# Designing an antibody against a CatB-related O-acetyltransferase

The binder covers a helix, a nearby strand and a proline-containing loop on a CatB-related O-acetyltransferase from Nitrospira sp. The helix mixes glutamates and other polar residues with nonpolar ones, while the strand presents a tyrosine. All structures and outcomes here are computed, and none comes from an experiment.

Target sequence: MYIEEGLIAGDYVYIGPYSQLSPQVHIGHYSSLSAHVAVVGRDHYCDTPGTPIVFSGRPPSCVTRIGADVLVGHGAILLRGITIGNGAIVGAGAVVTKDVPPYAIVGGVPARVLRYRFNEQEHAIHEAMLAEPTRRGTHPGRPR

Starting antibody Fv: VH: EVQLQQSGTVLARPGASVKMSCEASGYTYGHVSIHWVKQRPGQGLEWIGAIDLADLKTSYIQKFKGKAKLTAVTSTTSVYMELSSLTNEDSAVYYCTLRELLTANTYWGQGTLVTVSA VL: EIVLTQSPVTLSVTPGDSVSLSCRASRDIGLLLHWFQQTSHESPRLLIKYAKVRISGIPSRFSGSGSGTDFTLSINSVETEDFGMYFCQQSDNKVHTFGGGTKLEIK

Folding the sequences together gives this model.
Amino acid sequence: MYIEEGLIAGDYVYIGPYSQLSPQVHIGHYSSLSAHVAVVGRDHYCDTPGTPIVFSGRPPSCVTRIGADVLVGHGAILLRGITIGNGAIVGAGAVVTKDVPPYAIVGGVPARVLRYRFNEQEHAIHEAMLAEPTRRGTHPGRPR
Amino acid sequence: EVQLQQSGTVLARPGASVKMSCEASGYTYGHVSIHWVKQRPGQGLEWIGAIDLADLKTSYIQKFKGKAKLTAVTSTTSVYMELSSLTNEDSAVYYCTLRELLTANTYWGQGTLVTVSA
Amino acid sequence: EIVLTQSPVTLSVTPGDSVSLSCRASRDIGLLLHWFQQTSHESPRLLIKYAKVRISGIPSRFSGSGSGTDFTLSINSVETEDFGMYFCQQSDNKVHTFGGGTKLEIK
Repeated sequence: MYIEEGLIAGDYVYIGPYSQLSPQVHIGHYSSLSAHVAVVGRDHYCDTPGTPIVFSGRPPSCVTRIGADVLVGHGAILLRGITIGNGAIVGAGAVVTKDVPPYAIVGGVPARVLRYRFNEQEHAIHEAMLAEPTRRGTHPGRPR
Repeated sequence: EVQLQQSGTVLARPGASVKMSCEASGYTYGHVSIHWVKQRPGQGLEWIGAIDLADLKTSYIQKFKGKAKLTAVTSTTSVYMELSSLTNEDSAVYYCTLRELLTANTYWGQGTLVTVSA
Repeated sequence: EIVLTQSPVTLSVTPGDSVSLSCRASRDIGLLLHWFQQTSHESPRLLIKYAKVRISGIPSRFSGSGSGTDFTLSINSVETEDFGMYFCQQSDNKVHTFGGGTKLEIK
């Protein structure tokens, strides 16, 4: 597991083994990153003709935002600087290059919205839960 | 930061039409809708209709069907409301609002004053 | 169309009083009710979404409760900036009707 500076994590956050997080990753309450998750990219400018990428300088730092109650599947790759909305699910092996809407289930390369977790009444229930002080639940433990 | 900028005050004659604009910026979700609300002086809020910016489908309250027409230009994030056959009863402030589909967060424009007089 | 009935129409209080504003829906709308405040000639602002979820930045003296057909906005210890109009709105169908409003005024 390799976590660079500026991590901010809420209550009950899990980050799986072999995950690699670039600087300035913010993770909301209850969110889980599975094994081999990477937050990467935006290392160099690459748009100057006549200048090699390695000498093109670096873009300014940016925050990668992962909301509350997000699940990021095994081996998913997140482009640095995106926002993943509350309640979203990122499928295993997905490559996420754009912001993910709240409660969306996304997958693929590049990732796209496959469906949403809830209908509108169910969103209301879940949003109400997320607005309350954090509460302990029964953690299922590691898979065997 | 979500911002809604509405077009300026309109003075109109009875029987004319008016078209007002609402430009939305700063929202991070691709799935929002723009809603329009009427408020006459000293009166409450009256919902007119909405346009979903993902598919451009519209909905209207019965009172405003045929009276209000909502359109959008997807390339510019601009939404328009046209009111037709104006009467003195149409003199009001008209707000646009942005509603996030899945979280129900709602943001308000500054309002457009429409005054209808002979 | 879903009708929302707010009561009382007007509520006169002294700063420091605690109050409750009622909104009743003509049919079961679950939790799909929202509360807005309009204090002066400014645009309304969202206070409470989904019946009971307070918006970030709204003072904790505001709270919402209820589900189905009966909903309440509570203000504990009213402050001078709270006087104005309060509206409920439902979103359980494509036509998002408002209630008639409750005026909170200084006694």

HC and LC denote the binder's heavy and light chains, each numbered sequentially. At the start, HC covers the loop and strand and reaches the helix, along which LC lies. Each round mutates the working design, the best one so far.

1. What happens when HC Y29R and LC Y50P replace tyrosines in CDR-H1 and CDR-L2? The predicted effect is strongly negative. HC Y29 rests against target P101 and P102, and LC Y50 against target A124 and E127. Neither replacement offers an aromatic face, and proline may distort its loop, but the variant cannot be placed reliably enough to check.

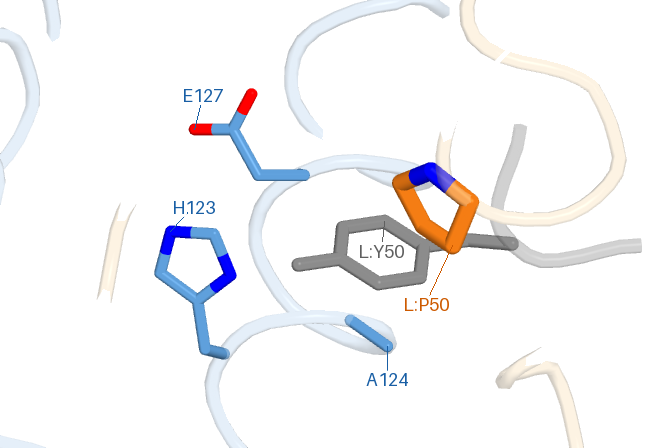
LC Y50P is shown near target H123, A124 and E127, with the old side chain gray, the new one orange and the target blue. Each close-up shows one of several predicted models, with close polar atoms joined by dashes; the text follows the consensus of the predictions, so the two can differ.

2. How does the design fare with the hydrophobic pair HC Y29W and LC Y50L? It is far less likely to bind, by the model, and has no dependable placement. Tryptophan may be too bulky beside the target prolines, or leucine may cover the helix poorly; the pair cannot tell us which.

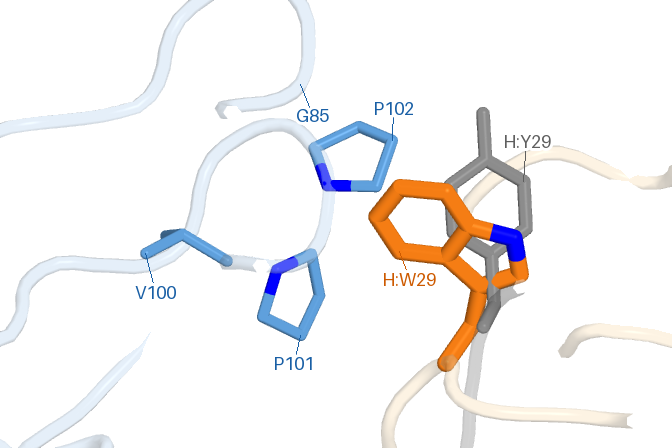
HC Y29W is shown with target G85, V100, P101 and P102.

3. What do HC H31Q in CDR-H1 and HC A54E in CDR-H2 do? Their predicted effect is positive, and both enter the working design. Neither original residue touches the target consistently, but HC Q31 hydrogen-bonds to target Y116, while HC E54 stays unengaged. HC Y29 also gains contact with target V100, and LC S91 a hydrogen bond to target E120. Glutamine's flexible amide plausibly suits the target tyrosine, though neither mutation is tested alone.

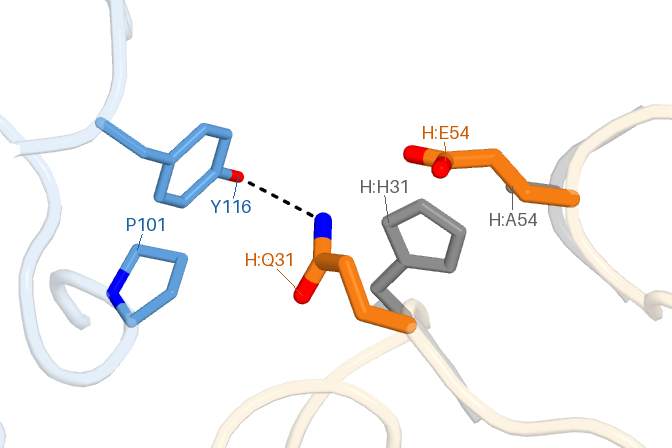
HC H31Q and A54E appear with target P101 and Y116.

4. Does shortening side chains in CDR-H3 with HC E100D and A104G matter? The prediction hardly moves, so neither is kept. HC position 100 has no stable contact either way, and HC G104 only grazes target H123. Gains elsewhere, including a hydrogen bond from LC Y50 to target H123, may offset packing lost by HC Y29 on the loop and HC L102 on the helix.

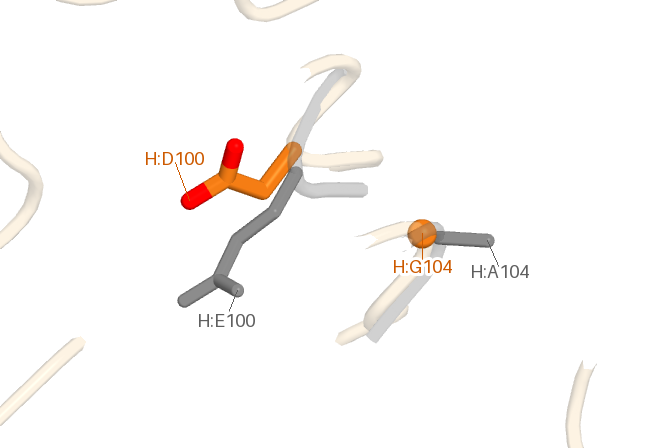
The close-up shows HC A104G and E100D.

5. And HC A104G alone? The predicted effect is again neutral, and alanine stays. Glycine brushes target H123, where alanine has no lasting contact. The LC Y50 hydrogen bond reappears and LC V53 reaches target A131, but HC Y29, L102 and T103 each lose packing. A more flexible loop seems simply to trade contacts.

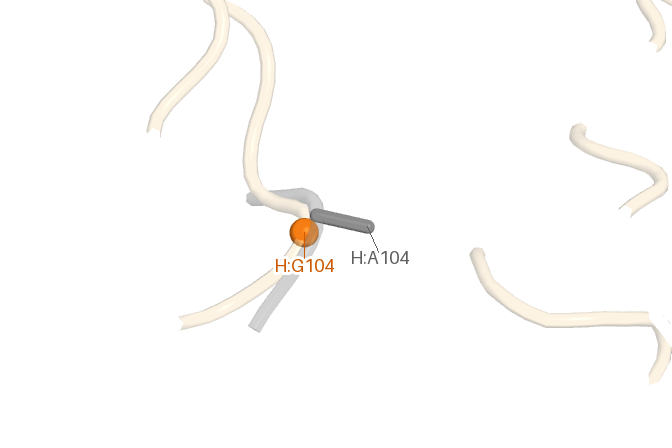
The close-up shows HC A104G.

6. What follows when LC L32R puts a positive charge in CDR-L1? Predicted binding falls sharply. LC L32 lies against target E120 and Q121. Although arginine could in principle pair with the glutamate, no trustworthy complex emerges, suggesting that this spot needs leucine's compact, nonpolar shape.

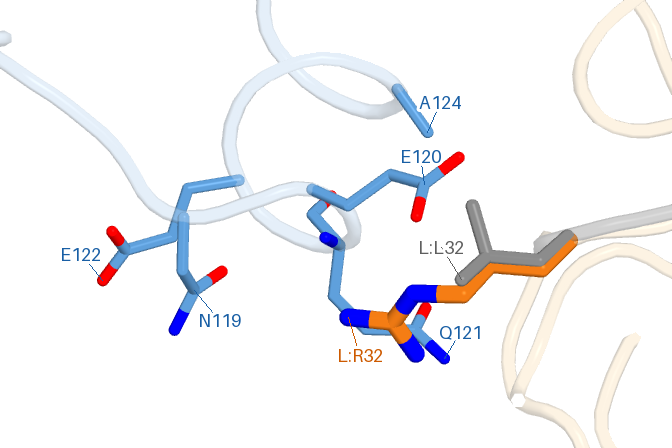
LC L32R is overlaid on the earlier pose beside target E120, Q121 and A124.

7. How do HC E100D and L101K act together in CDR-H3? The design becomes more likely to bind, by the model, and both are carried forward. Neither old residue has a steady contact; now HC K101 just reaches target H123 and HC D100 remains free. Some packing is even lost, by HC Y29 on target V100 and HC L102 on target H123, so contacts do not explain the gain. Lysine may complement the acidic helix, but it is never tested alone.

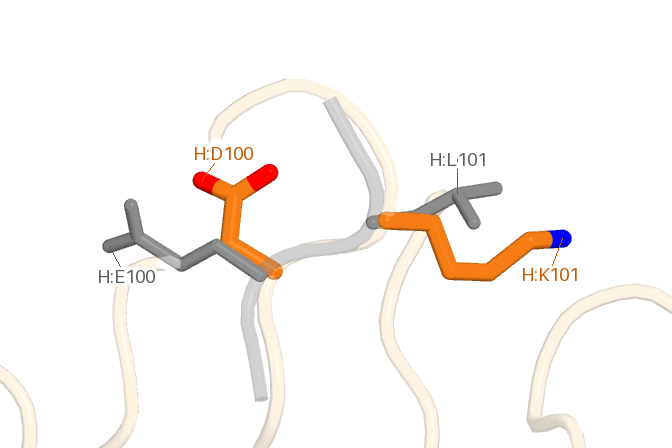
The close-up shows HC L101K and E100D.

8. What comes of pairing HC R99V in CDR-H3 with LC Y50H? The predicted effect is large and negative. Valine removes the salt bridge from HC R99 to target E120. LC Y50 covers target H123, A124 and E127, whereas histidine hydrogen-bonds to E120 and sits against E120 and A124. The binder shifts, and HC Q31 loses its hydrogen bond to target Y116. Either mutation could be responsible.

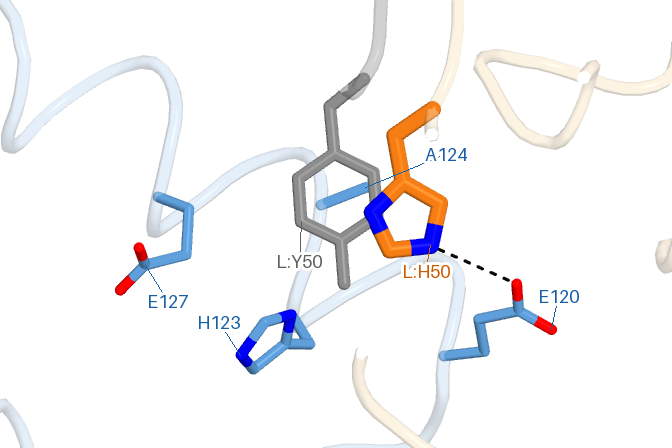
LC Y50H appears with target E120, H123, A124 and E127.

9. Does LC D92Y in CDR-L3 change the outlook? Modelled binding stays about level, and the mutation is dropped. Aspartate hydrogen-bonds to target Q121, while tyrosine merely skims it. That hydrogen bond therefore appears dispensable.

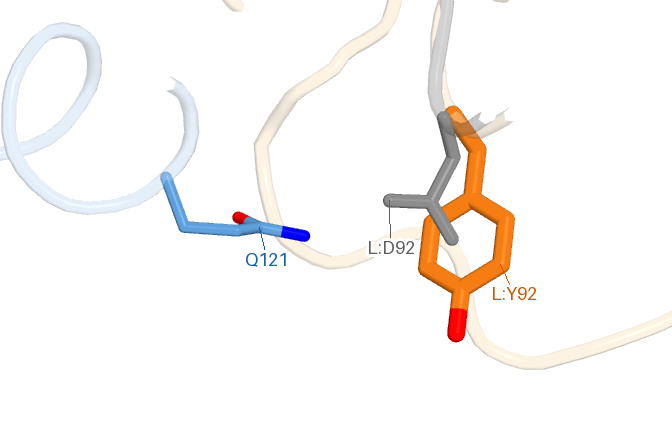
LC D92Y is shown beside target Q121.

10. What if HC Y29I is the only mutation? The design is much less likely to bind, by the model. Isoleucine loses the tyrosine's hold on target P101 and P102, and packing also lapses between HC Q31 and target Y116 and between LC Y50 and target H123. Aromatic rings stack well on proline, and a shorter, branched side chain apparently cannot substitute.

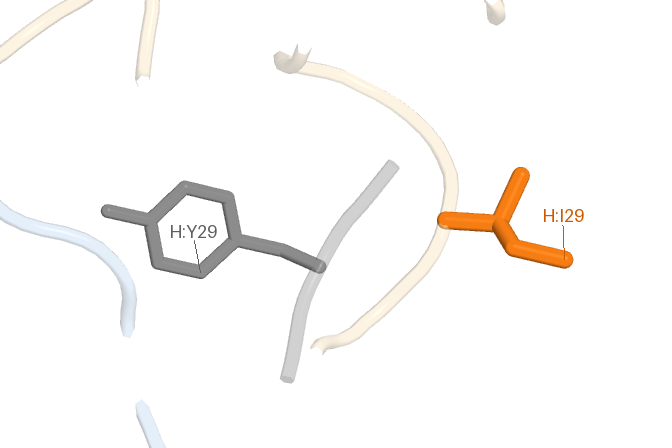
HC Y29I is shown with the old binder laid onto the new pose.

11. How about enlarging residues in CDR-L1 and CDR-L2 with LC G30S and Y50W? A steep predicted loss follows, with no reliable bound arrangement. LC G30 lies at the edge of target Q121, and LC Y50 against the helix. Tryptophan may be too broad there, although serine could also disturb its own loop.

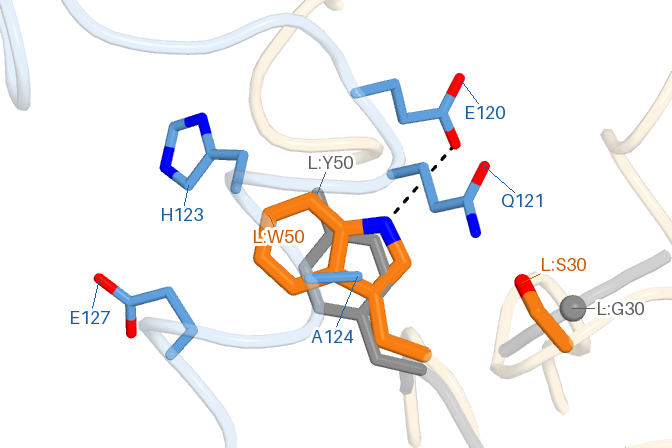
LC Y50W and G30S appear with target E120, Q121, H123, A124 and E127.

12. Where do two valines, HC Y29V and LC Y50V, leave the design? It is far less likely to bind, by the model, and its position is uncertain. Valine is probably too short to replace tyrosine against either the target prolines or the helix. Round 10 suggests that the HC mutation could be enough to cause this.

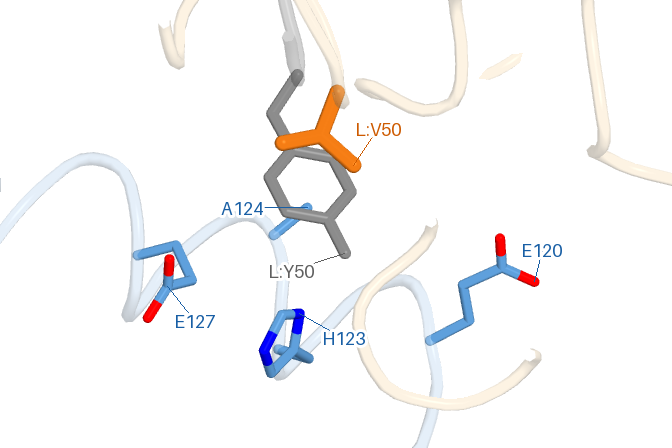
LC Y50V is shown near target E120, H123, A124 and E127.

13. What is the effect of LC L32T with LC Y50M? The prediction is strongly negative. Both original residues press on the target helix. Threonine offers less nonpolar surface and methionine lacks a rigid ring, but without a credible complex these explanations remain tentative.

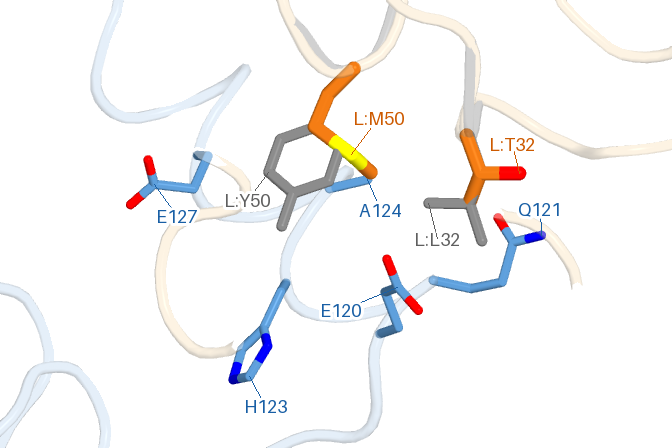
LC Y50M and L32T are overlaid on the earlier pose with target E120, Q121, H123, A124 and E127.

14. How does the interface respond to HC Y29E with HC L102I in CDR-H3? Expected binding drops heavily. Glutamate retains only a glancing contact with target P101. HC L102 touches target P102 and Y116 and makes a backbone hydrogen bond to H123; isoleucine lies against target Y103, Y116 and H123 without that bond. HC Q31 also loses its hydrogen bond. Removing the tyrosine may suffice, so isoleucine's share is unclear.

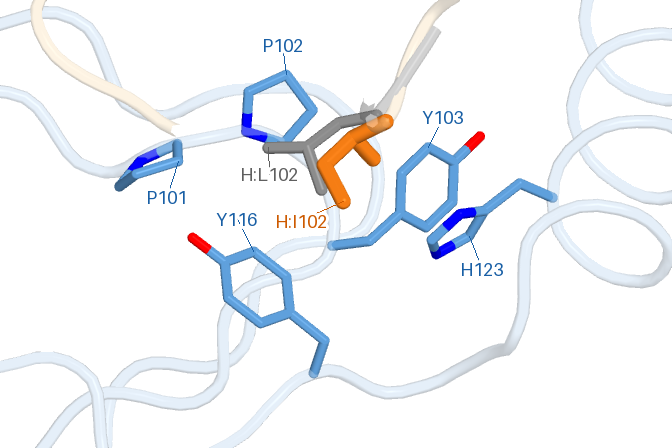
HC L102I appears with target P101, P102, Y103, Y116 and H123.

15. What does adding a side chain through LC G30Q do? The predicted effect is negligible, and glycine stays. Glutamine settles against target Q121, which glycine scarcely reaches, but the backbone hydrogen bonds from LC I29 and L31 to Q121 disappear. The gain and loss seem to cancel.

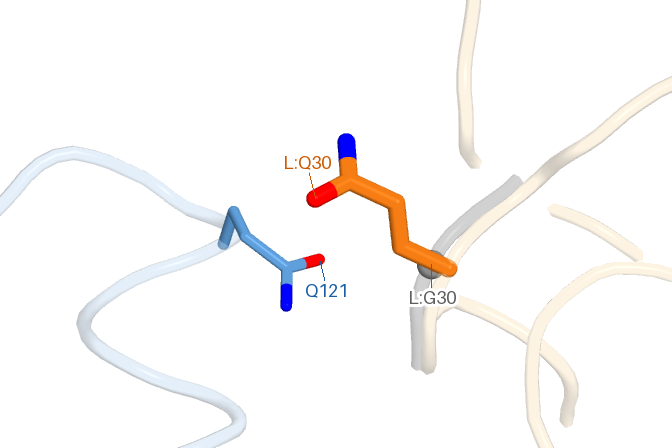
LC G30Q is shown beside target Q121.

16. What happens when HC G30D adds a negative charge to CDR-H1? The predicted effect is positive, and the mutation joins the working design. Neither residue contacts the target steadily, so contacts offer no explanation. Aspartate might restrain the loop between HC Y29 and Q31.

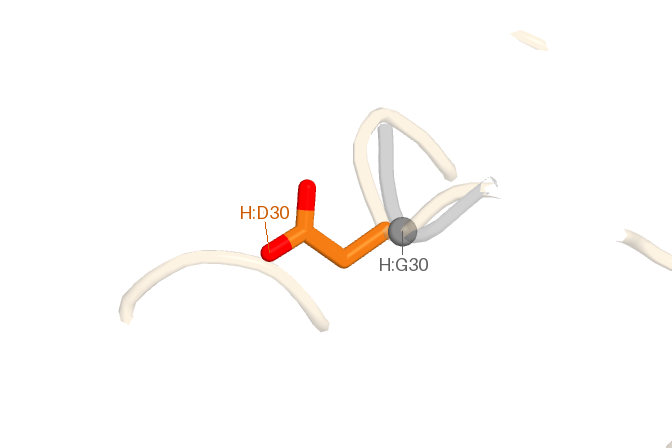
The close-up shows HC G30D.

The best design carries HC G30D, H31Q, A54E, E100D and L101K, with LC unchanged. It is far more likely to bind than the starting antibody, by the model, and its interface is predicted with confidence.

Final design: VH: EVQLQQSGTVLARPGASVKMSCEASGYTYDQVSIHWVKQRPGQGLEWIGAIDLEDLKTSYIQKFKGKAKLTAVTSTTSVYMELSSLTNEDSAVYYCTLRDKLTANTYWGQGTLVTVSA VL: EIVLTQSPVTLSVTPGDSVSLSCRASRDIGLLLHWFQQTSHESPRLLIKYAKVRISGIPSRFSGSGSGTDFTLSINSVETEDFGMYFCQQSDNKVHTFGGGTKLEIK

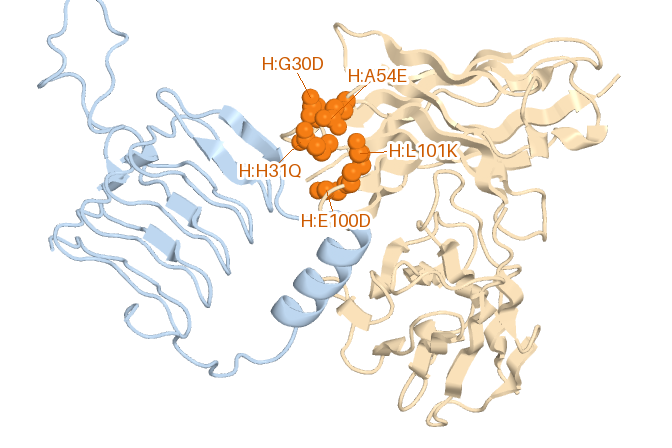
The final complex shows the target in pale blue, the binder in pale orange and the mutated side chains as orange spheres.

Over the loop and strand, the predictions favor tyrosine at HC 29 against target P101 and P102, and a hydrogen-bonding glutamine at HC 31 beside target Y116, supported by packing from HC L102 and T103. Along the helix, they favor leucines at LC 31 and 32, tyrosine at LC 50, and positive charges at HC 99 and LC 49 opposite target E120 and E127, respectively. Every replacement of LC Y50 fares badly, though always alongside another mutation. Contacts from LC 30 and 92 to target Q121 look more adaptable.

The clearest things to avoid are losing the HC 29 tyrosine and putting arginine at LC 32. The predictions favor preserving the existing packing while placing polar or charged residues at HC loop positions that start with no steady target contact.